Mutating a nanobody against a Muribaculum intestinale protein

The target is a glycoside hydrolase family 20 zincin-like fold domain-containing protein from Muribaculum intestinale, possibly a single domain of it: MQGQITLVRDGKPQSRIVVNSDSPVDRRAADLLQDFVGRISDAKLPVVESKKLKKGDVVIGQGSTEGLTEDGFRLADGDGILYISSGGDKGTFNGVVQLLEDYLGVQYYAADAEDESLQFIVYNHF

The starting binder is a 114-residue nanobody: QVQLVESGGGLVQVGGSLRLSCVVSGSISDLNLIGWYRQAPGKRREMVADILVLNLEFYAGSVKGRFTISRDNAKKTSYLQMNNVKPEDTGVYYCRLYTVYDYWGQGTQVTVSS

In silico complex, binder last:
């Protein structure tokens, strides 16, 4: 079952961006998400450290990595919390890029019949 | 070993047009998020335009409707088309490739004269 996370409603933040790691990539991913959500919605999602997660949180650098390659990432909903996890140390940035494209209503993958190159993405749409 | 090289800067009259190019070389697969920034003398570097995967475009309010960002992944090149330029568009223009690492070009000077 696929869940949906509301980032902004009526110009007001509905989510926190949670980064509990020291990963520079996770911090850059958080900054990217905050920046582009701000450009789109004029709302600034707070970036926080919190071991107590809440519904609406977007958690970068935590969540299941089962089956991911080193370059892979996962966007997964668990009880109203969106987890962006990586098989290695780089996938959370790419996961945020994918989230931004999905938020804007754009589904992204190579659709050209001659271009068989796809980033391997493992989704759990709950 | 990623390098960004801007070109196409120079002197342009108010109301004129100029096209900037940014060629990206090195070990990269594509230009997923590439953009243009500028810095006028005595001011902070500011975003001008960004282009995201699938050509989603973002512009600073001061350039919206006048500038157009584009990307050619085959040539690994981004372009900034500057139309109807104003004196406040004067500055050094930098391209930026935003990946897990932040890559910047050396900049190209644009000077708008009356």

The site is mostly helical. It mixes hydrophobic target residues, such as Leu32, Phe36 and Val97, with charged ones, such as Arg28, Arg39 and Glu101. The nanobody meets it with its three binding loops, CDR1 to CDR3. Numbering is sequential along each chain and follows no antibody scheme.

All structures and mutation effects here come from computer prediction, with nothing measured. Each mutant is made from and compared with the template, the best design so far.

1. What does L33I in CDR1 do? Prediction: the mutant ranks higher and becomes the template. Like leucine, Ile33 lies against target Leu32 and Phe36. The differences are elsewhere: binder Leu31 gains target Phe73, Asn94 and Val97, while binder Val53, Leu56 and Asp102 lose some packing. Isoleucine branches closer to the backbone, which may seat the loop more favorably.

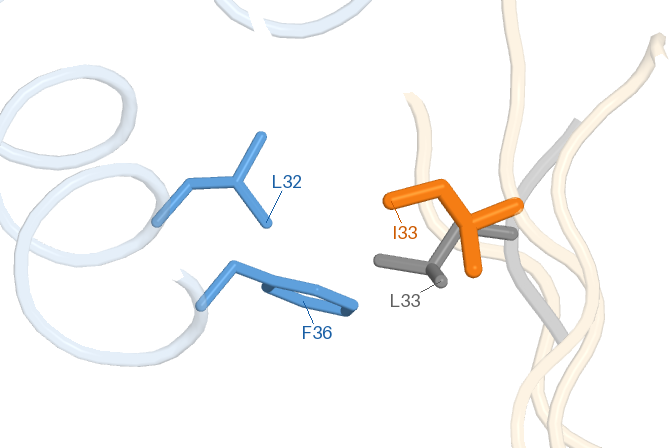
L33I beside target Leu32 and Phe36, with the old side chain gray, the new one orange and target residues blue. Here and below, any dashes link polar atoms that lie close in one sampled model; the text follows the consensus of the predictions, so the two can differ.

2. How does N32I, next door in CDR1, fare? Prediction: it binds more weakly. Ile32 packs against target Val97, which the asparagine only grazes, and binder Leu52 gains target Phe36. However, binder Leu31 loses Phe73, Asn94 and Val97. The added hydrophobic contact seems to come at a greater cost to its neighbor.

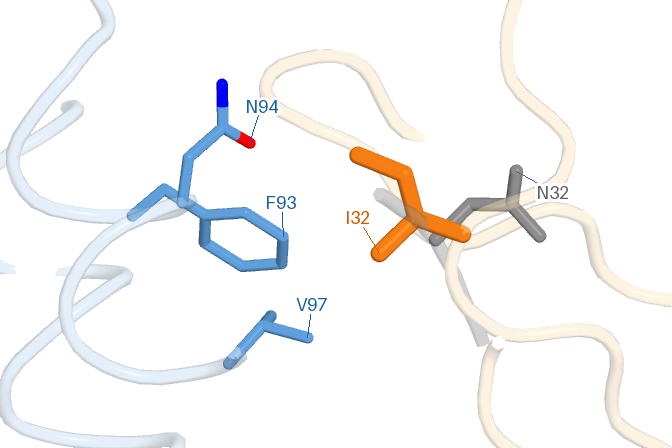
N32I with target Phe93, Asn94 and Val97.

3. What follows from Y98D in CDR3? Prediction: the ranking is essentially unchanged, and the template stays. The tyrosine's contact with target Leu32 gives way to a salt bridge between Asp98 and target Arg28. Binder Asp102 loses its own bridge to that arginine, so the new acid apparently just takes over an existing job.

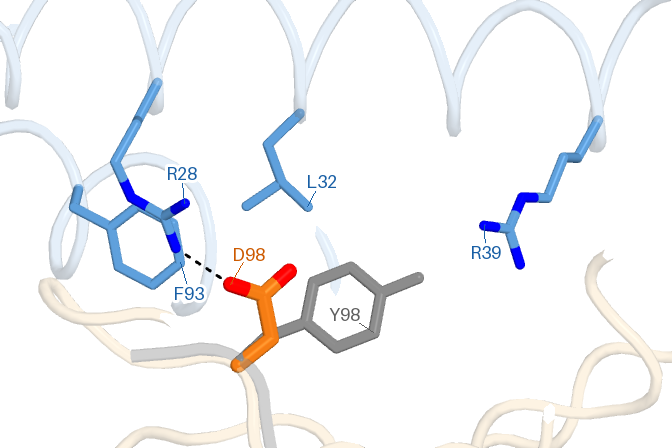
Y98D with target Arg28, Leu32, Arg39 and Phe93.

4. What about D50S in CDR2 together with T99Y in CDR3? Prediction: this mutant ranks far lower. Binder Asp50 touches target Phe36 and forms a salt bridge with Arg39, whereas Ser50 holds no consistent contact. Tyr99 keeps the backbone hydrogen bond to target Arg28, and binder Leu31 loses its packing. The missing charge pair is a plausible cause, but this mutant cannot separate the two mutations.

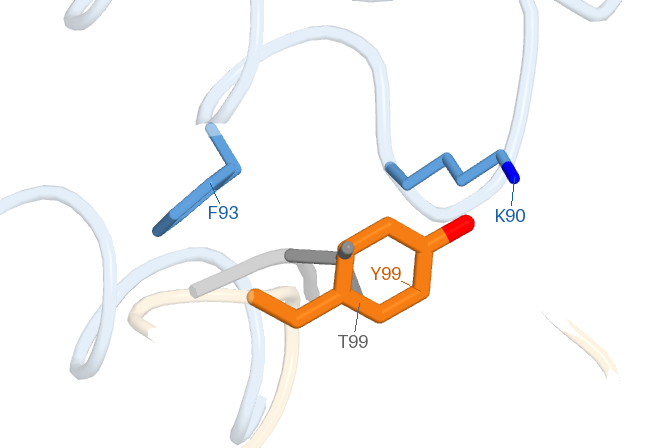
T99Y with target Lys90 and Phe93.

5. How does L56S in CDR2 compare? Prediction: weaker binding. Binder Leu56 rests on target Gly105, Tyr108 and Tyr109, while serine merely brushes Glu101 and Gly105. Glycine leaves room on a helix surface for a partner's side chain, and serine is probably too small and polar to fill it.

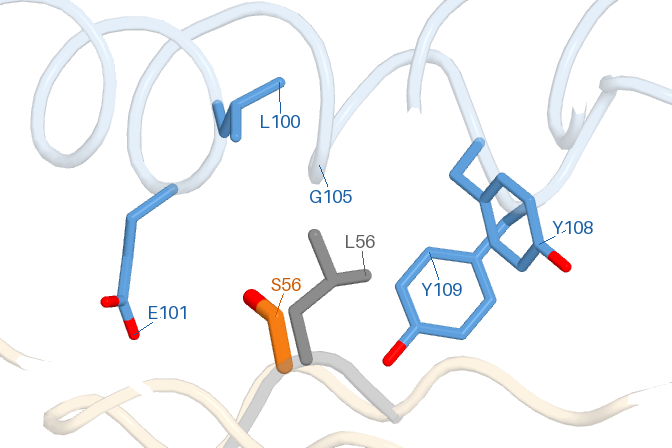
L56S with target Leu100, Glu101, Gly105, Tyr108 and Tyr109.

6. What is the effect of E57D in CDR2? Prediction: the mutant ranks about level with the template and is not kept. Both acids hydrogen-bond to target Tyr109 through the backbone, which needs no particular side-chain length. Asp57 adds a second hydrogen bond to that tyrosine without evident benefit.

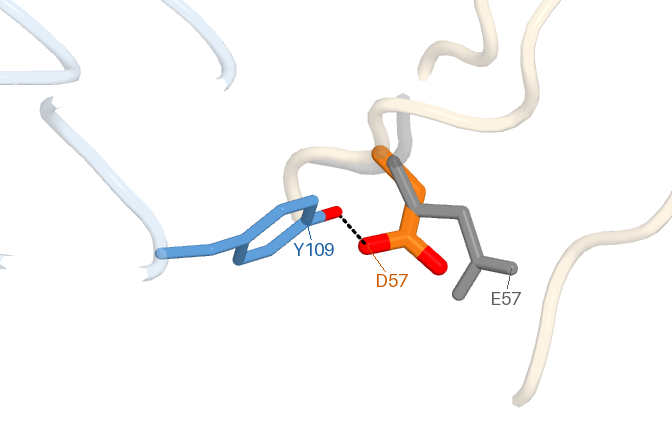
E57D with target Tyr109.

7. What happens when CDR2 carries both D50E and L56V? Prediction: it ranks far lower. No reliable binding arrangement emerges, so the new contacts cannot be read. A longer acid could misalign the bridge to target Arg39, and a shorter hydrophobe could fall short of Tyr108 and Tyr109. Either or both may be responsible.

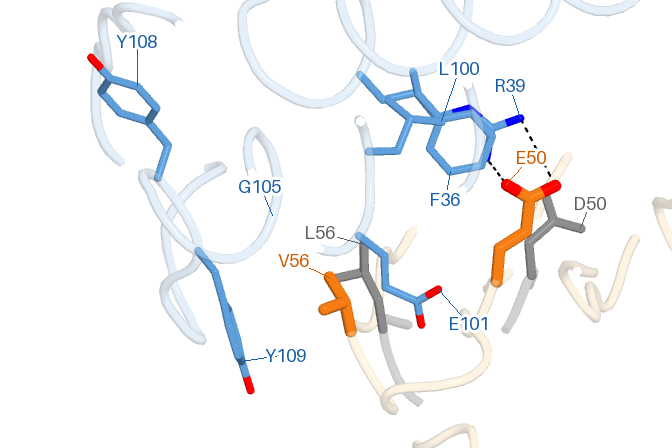
D50E and L56V with target Phe36, Arg39, Leu100, Glu101, Gly105, Tyr108 and Tyr109.

8. Where does F58H in CDR2 rank? Prediction: below the template. Binder Phe58 spans target Phe36, Arg39, Ile40 and Tyr108, but histidine retains only Arg39. The nanobody shifts, making new contacts through its Leu52 and Val53 while shedding some through Leu31 and Ile33. A smaller, more polar ring appears ill suited to this largely hydrophobic patch.

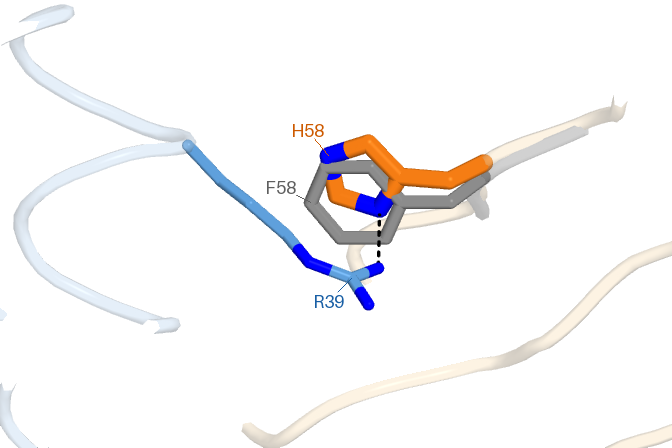
F58H with target Arg39, the old binder laid onto the new pose.

9. How do L52P in CDR2 and D102N in CDR3 fare together? Prediction: binding is much weaker, and the model finds no dependable placement for the nanobody. In the template, Leu52 contacts target Leu100 and Glu101, and binder Asp102 pairs with target Arg28. Proline may distort CDR2 and asparagine removes the charge, but their separate effects are unknown.

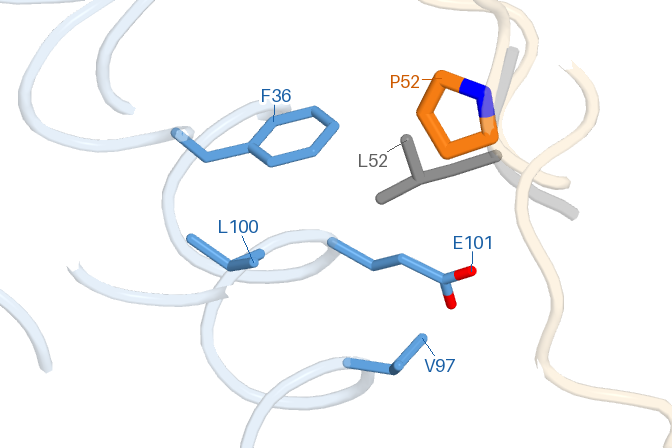
L52P with target Phe36, Val97, Leu100 and Glu101.

10. What do T99S and V100P do in CDR3? Prediction: the rank holds about steady, so neither is carried forward. Ser99 loses the threonine's backbone hydrogen bond to target Arg28 and only skims Phe93. Pro100 preserves the valine's backbone bond to Arg28 and its packing against Lys90 and Phe93, and adds target Val25. Small gains and losses may cancel.

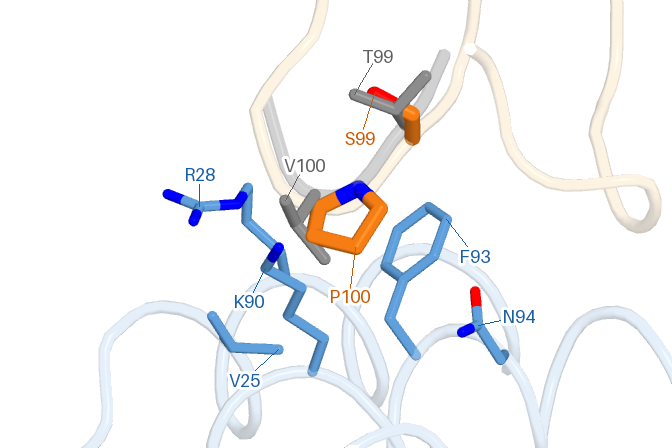
T99S and V100P with target Val25, Arg28, Lys90, Phe93 and Asn94.

11. What comes of L52F in CDR2? Prediction: tighter binding, making this the new template. Phe52 keeps the leucine's contacts with target Leu100 and Glu101 and also reaches Phe36 and Val97. Binder Leu56 gains contact with Glu101, although binder Val53 loses a backbone hydrogen bond to it. The larger ring probably fills hydrophobic space that leucine leaves open.

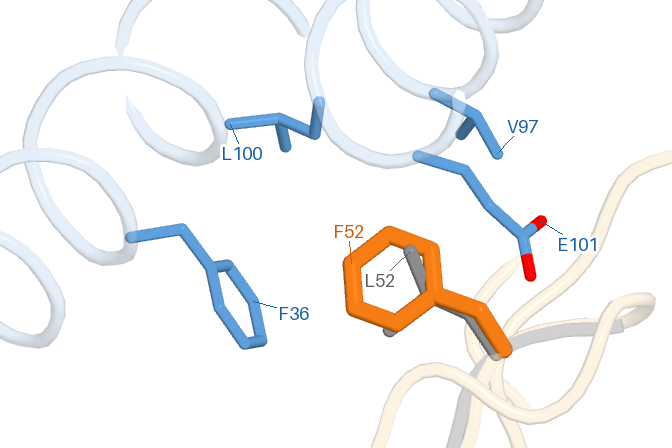
L52F with target Phe36, Val97, Leu100 and Glu101.

12. How does L56N in CDR2 perform? Prediction: it ranks lower. Asn56 hydrogen-bonds to target Glu101 and touches Leu104, but gives up the leucine's packing on Gly105 and Tyr109. Backbone hydrogen bonds from binder Asn55 to Glu101 and Tyr109, and from binder Glu57 to Tyr109, disappear too. As with serine, a polar side chain seems a poor substitute for leucine here.

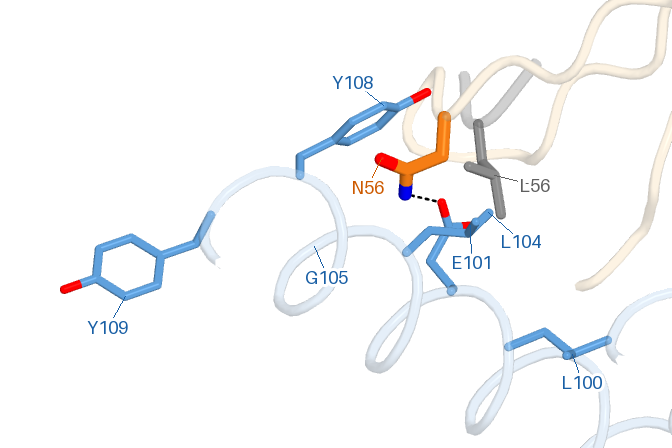
L56N with target Leu100, Glu101, Leu104, Gly105, Tyr108 and Tyr109.

13. What does F52N in CDR2 do? Prediction: the mutant binds far more weakly. Of the ring's contacts with target Phe36, Val97, Leu100 and Glu101, only a glancing one with Phe36 survives. The nanobody moves, and its Leu31, Ile33 and framework Met47 all lose contacts. This suggests that hydrophobic bulk at position 52 helps hold the wider interface in place.

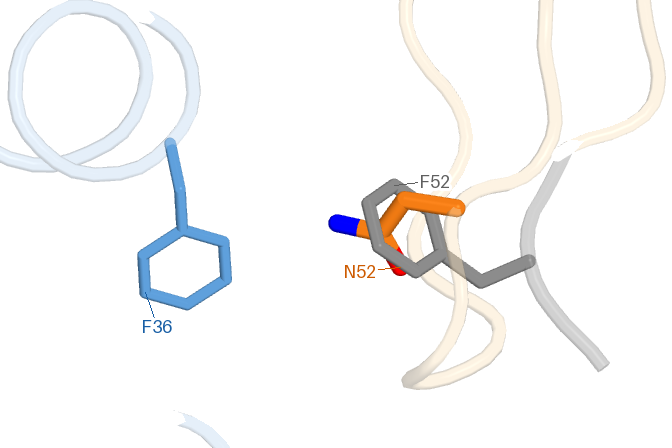
F52N with target Phe36, the old binder laid onto the new pose.

14. And D50S on its own? Prediction: it ranks far below the template. Ser50 still touches target Phe36 but cannot form a salt bridge with Arg39. Binder Leu31 also loses target Phe73, Ile33 loses Phe36, and Asn55 loses its backbone bond to Tyr109. The charge pair likely steadies the interface, and this mutation could be enough to explain mutant 4.

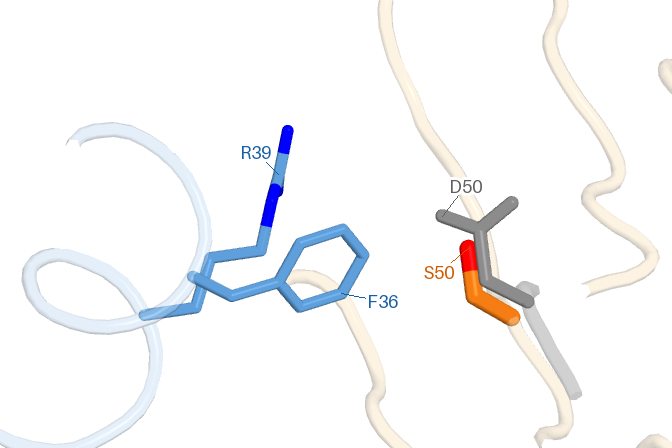
D50S with target Phe36 and Arg39.

15. What results from L31F in CDR1 plus L54R in CDR2? Prediction: the pair ranks higher, and both mutations enter the template. Phe31 covers the same target residues as leucine: Phe73, Asn94 and Val97. Arg54 retains the packing and backbone hydrogen bond with target Glu101 and adds salt bridges to target Glu101 and Asp102, while binder Asn55 loses its bond to Tyr109. Opposite charges and a broader ring could both help, but neither mutation is tested alone.

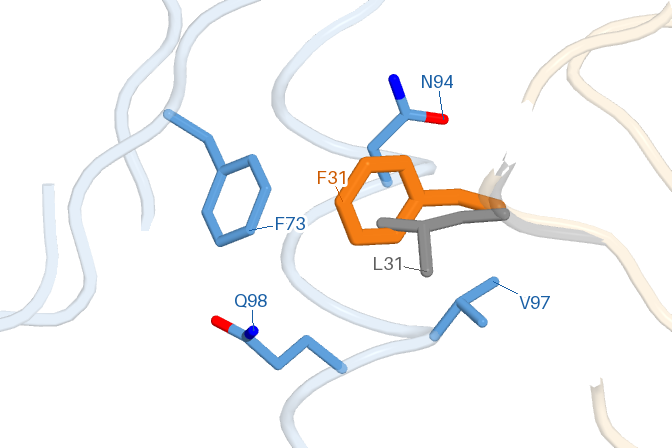
L31F with target Phe73, Asn94, Val97 and Gln98.

16. How does F31Y in CDR1 compare? Prediction: there is no clear difference, and Phe31 stays. Tyrosine sits against the same target Phe73, Asn94 and Val97. The shared ring seems to do the work, with the hydroxyl tolerated but gaining no evident partner.

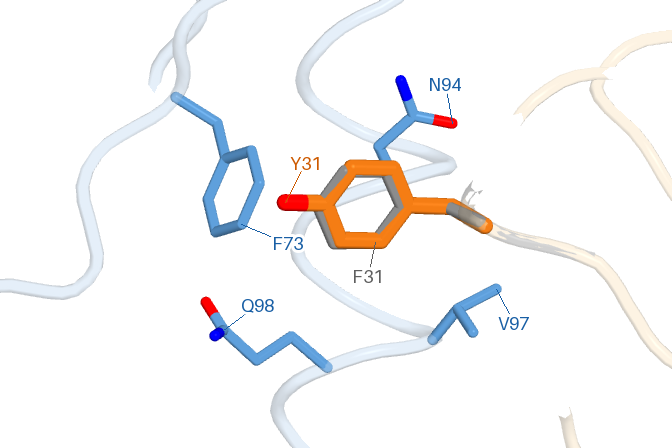
F31Y with target Phe73, Asn94, Val97 and Gln98.

17. What about F31M in CDR1 with D50Y in CDR2? Prediction: this combination binds more weakly. Flexible Met31 makes no lasting contact with the ring's former partners. Tyr50 touches target Phe36 but lacks the bridge to Arg39, and binder Ile33 loses Phe36. Either mutation could be at fault. The drop is milder than with D50S, perhaps because of tyrosine's bulk, or because binder Asn32 and Tyr98 gain target Val97 and Arg28, respectively.

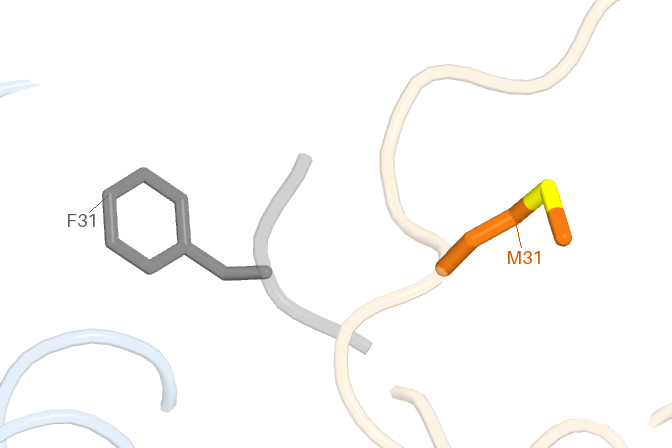
F31M, the old binder laid onto the new pose, with no target residue close enough to be drawn.

18. What happens with F52Y and F58Y, both in CDR2? Prediction: the mutant ranks much lower. Tyr52 loses target Val97. Tyr58 hydrogen-bonds to the backbone of target Arg39 but loses Phe36 and Ile40, and binder Ile33, Met47 and Asp50 also shed contacts. Hydroxyls may be hard to accommodate on this hydrophobic surface, though the penalty cannot be assigned to either one.

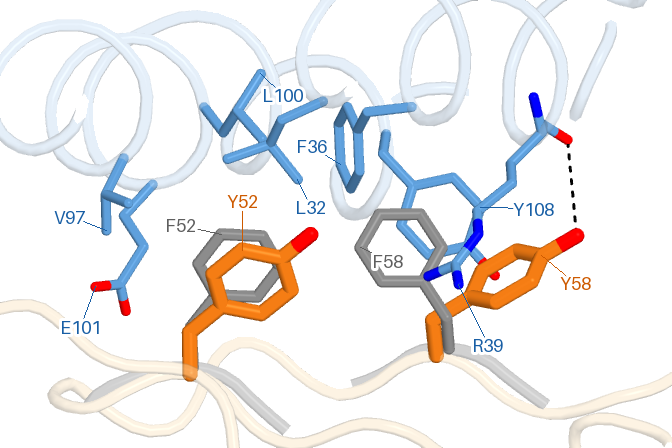
F52Y and F58Y with target Leu32, Phe36, Arg39, Val97, Leu100, Glu101 and Tyr108.

The best design overall is mutant 15, carrying L31F, L33I, L52F and L54R. It ranks far above the starting nanobody and has a confidently predicted interface: QVQLVESGGGLVQVGGSLRLSCVVSGSISDFNIIGWYRQAPGKRREMVADIFVRNLEFYAGSVKGRFTISRDNAKKTSYLQMNNVKPEDTGVYYCRLYTVYDYWGQGTQVTVSS

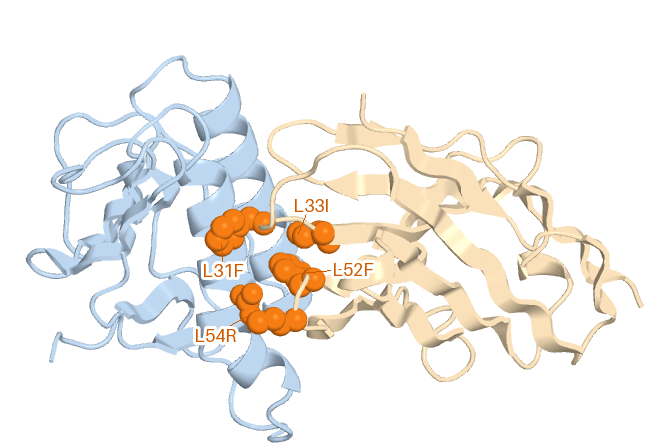
The whole final complex, with the target pale blue, the binder pale orange and side chains that differ from the start as orange spheres.

What does this target want from a binder? The predictions favor hydrophobic cover around target Phe36, supplied by binder Ile33, Phe52 and Phe58. They also favor leucine at binder position 56, against target Gly105 and Tyr109. At binder position 31, phenylalanine and tyrosine serve about equally over target Phe73, Asn94 and Val97.

Among charges, the clearest predicted preference is for binder Asp50 opposite target Arg39. Binder Arg54 complements target Glu101 and Asp102, although its benefit is seen only alongside Phe31. Target Arg28 accepts an acid from binder position 98 or 102, and the mutations tried at 57, 98 and the 99–100 pair without other changes make little difference.

The predictions argue against small or polar replacements at binder positions 52, 56 and 58, tyrosines at both 52 and 58, isoleucine at 32, and giving up Asp50. A new hydrogen bond or hydrophobic contact is unlikely to pay when it displaces the packing around it.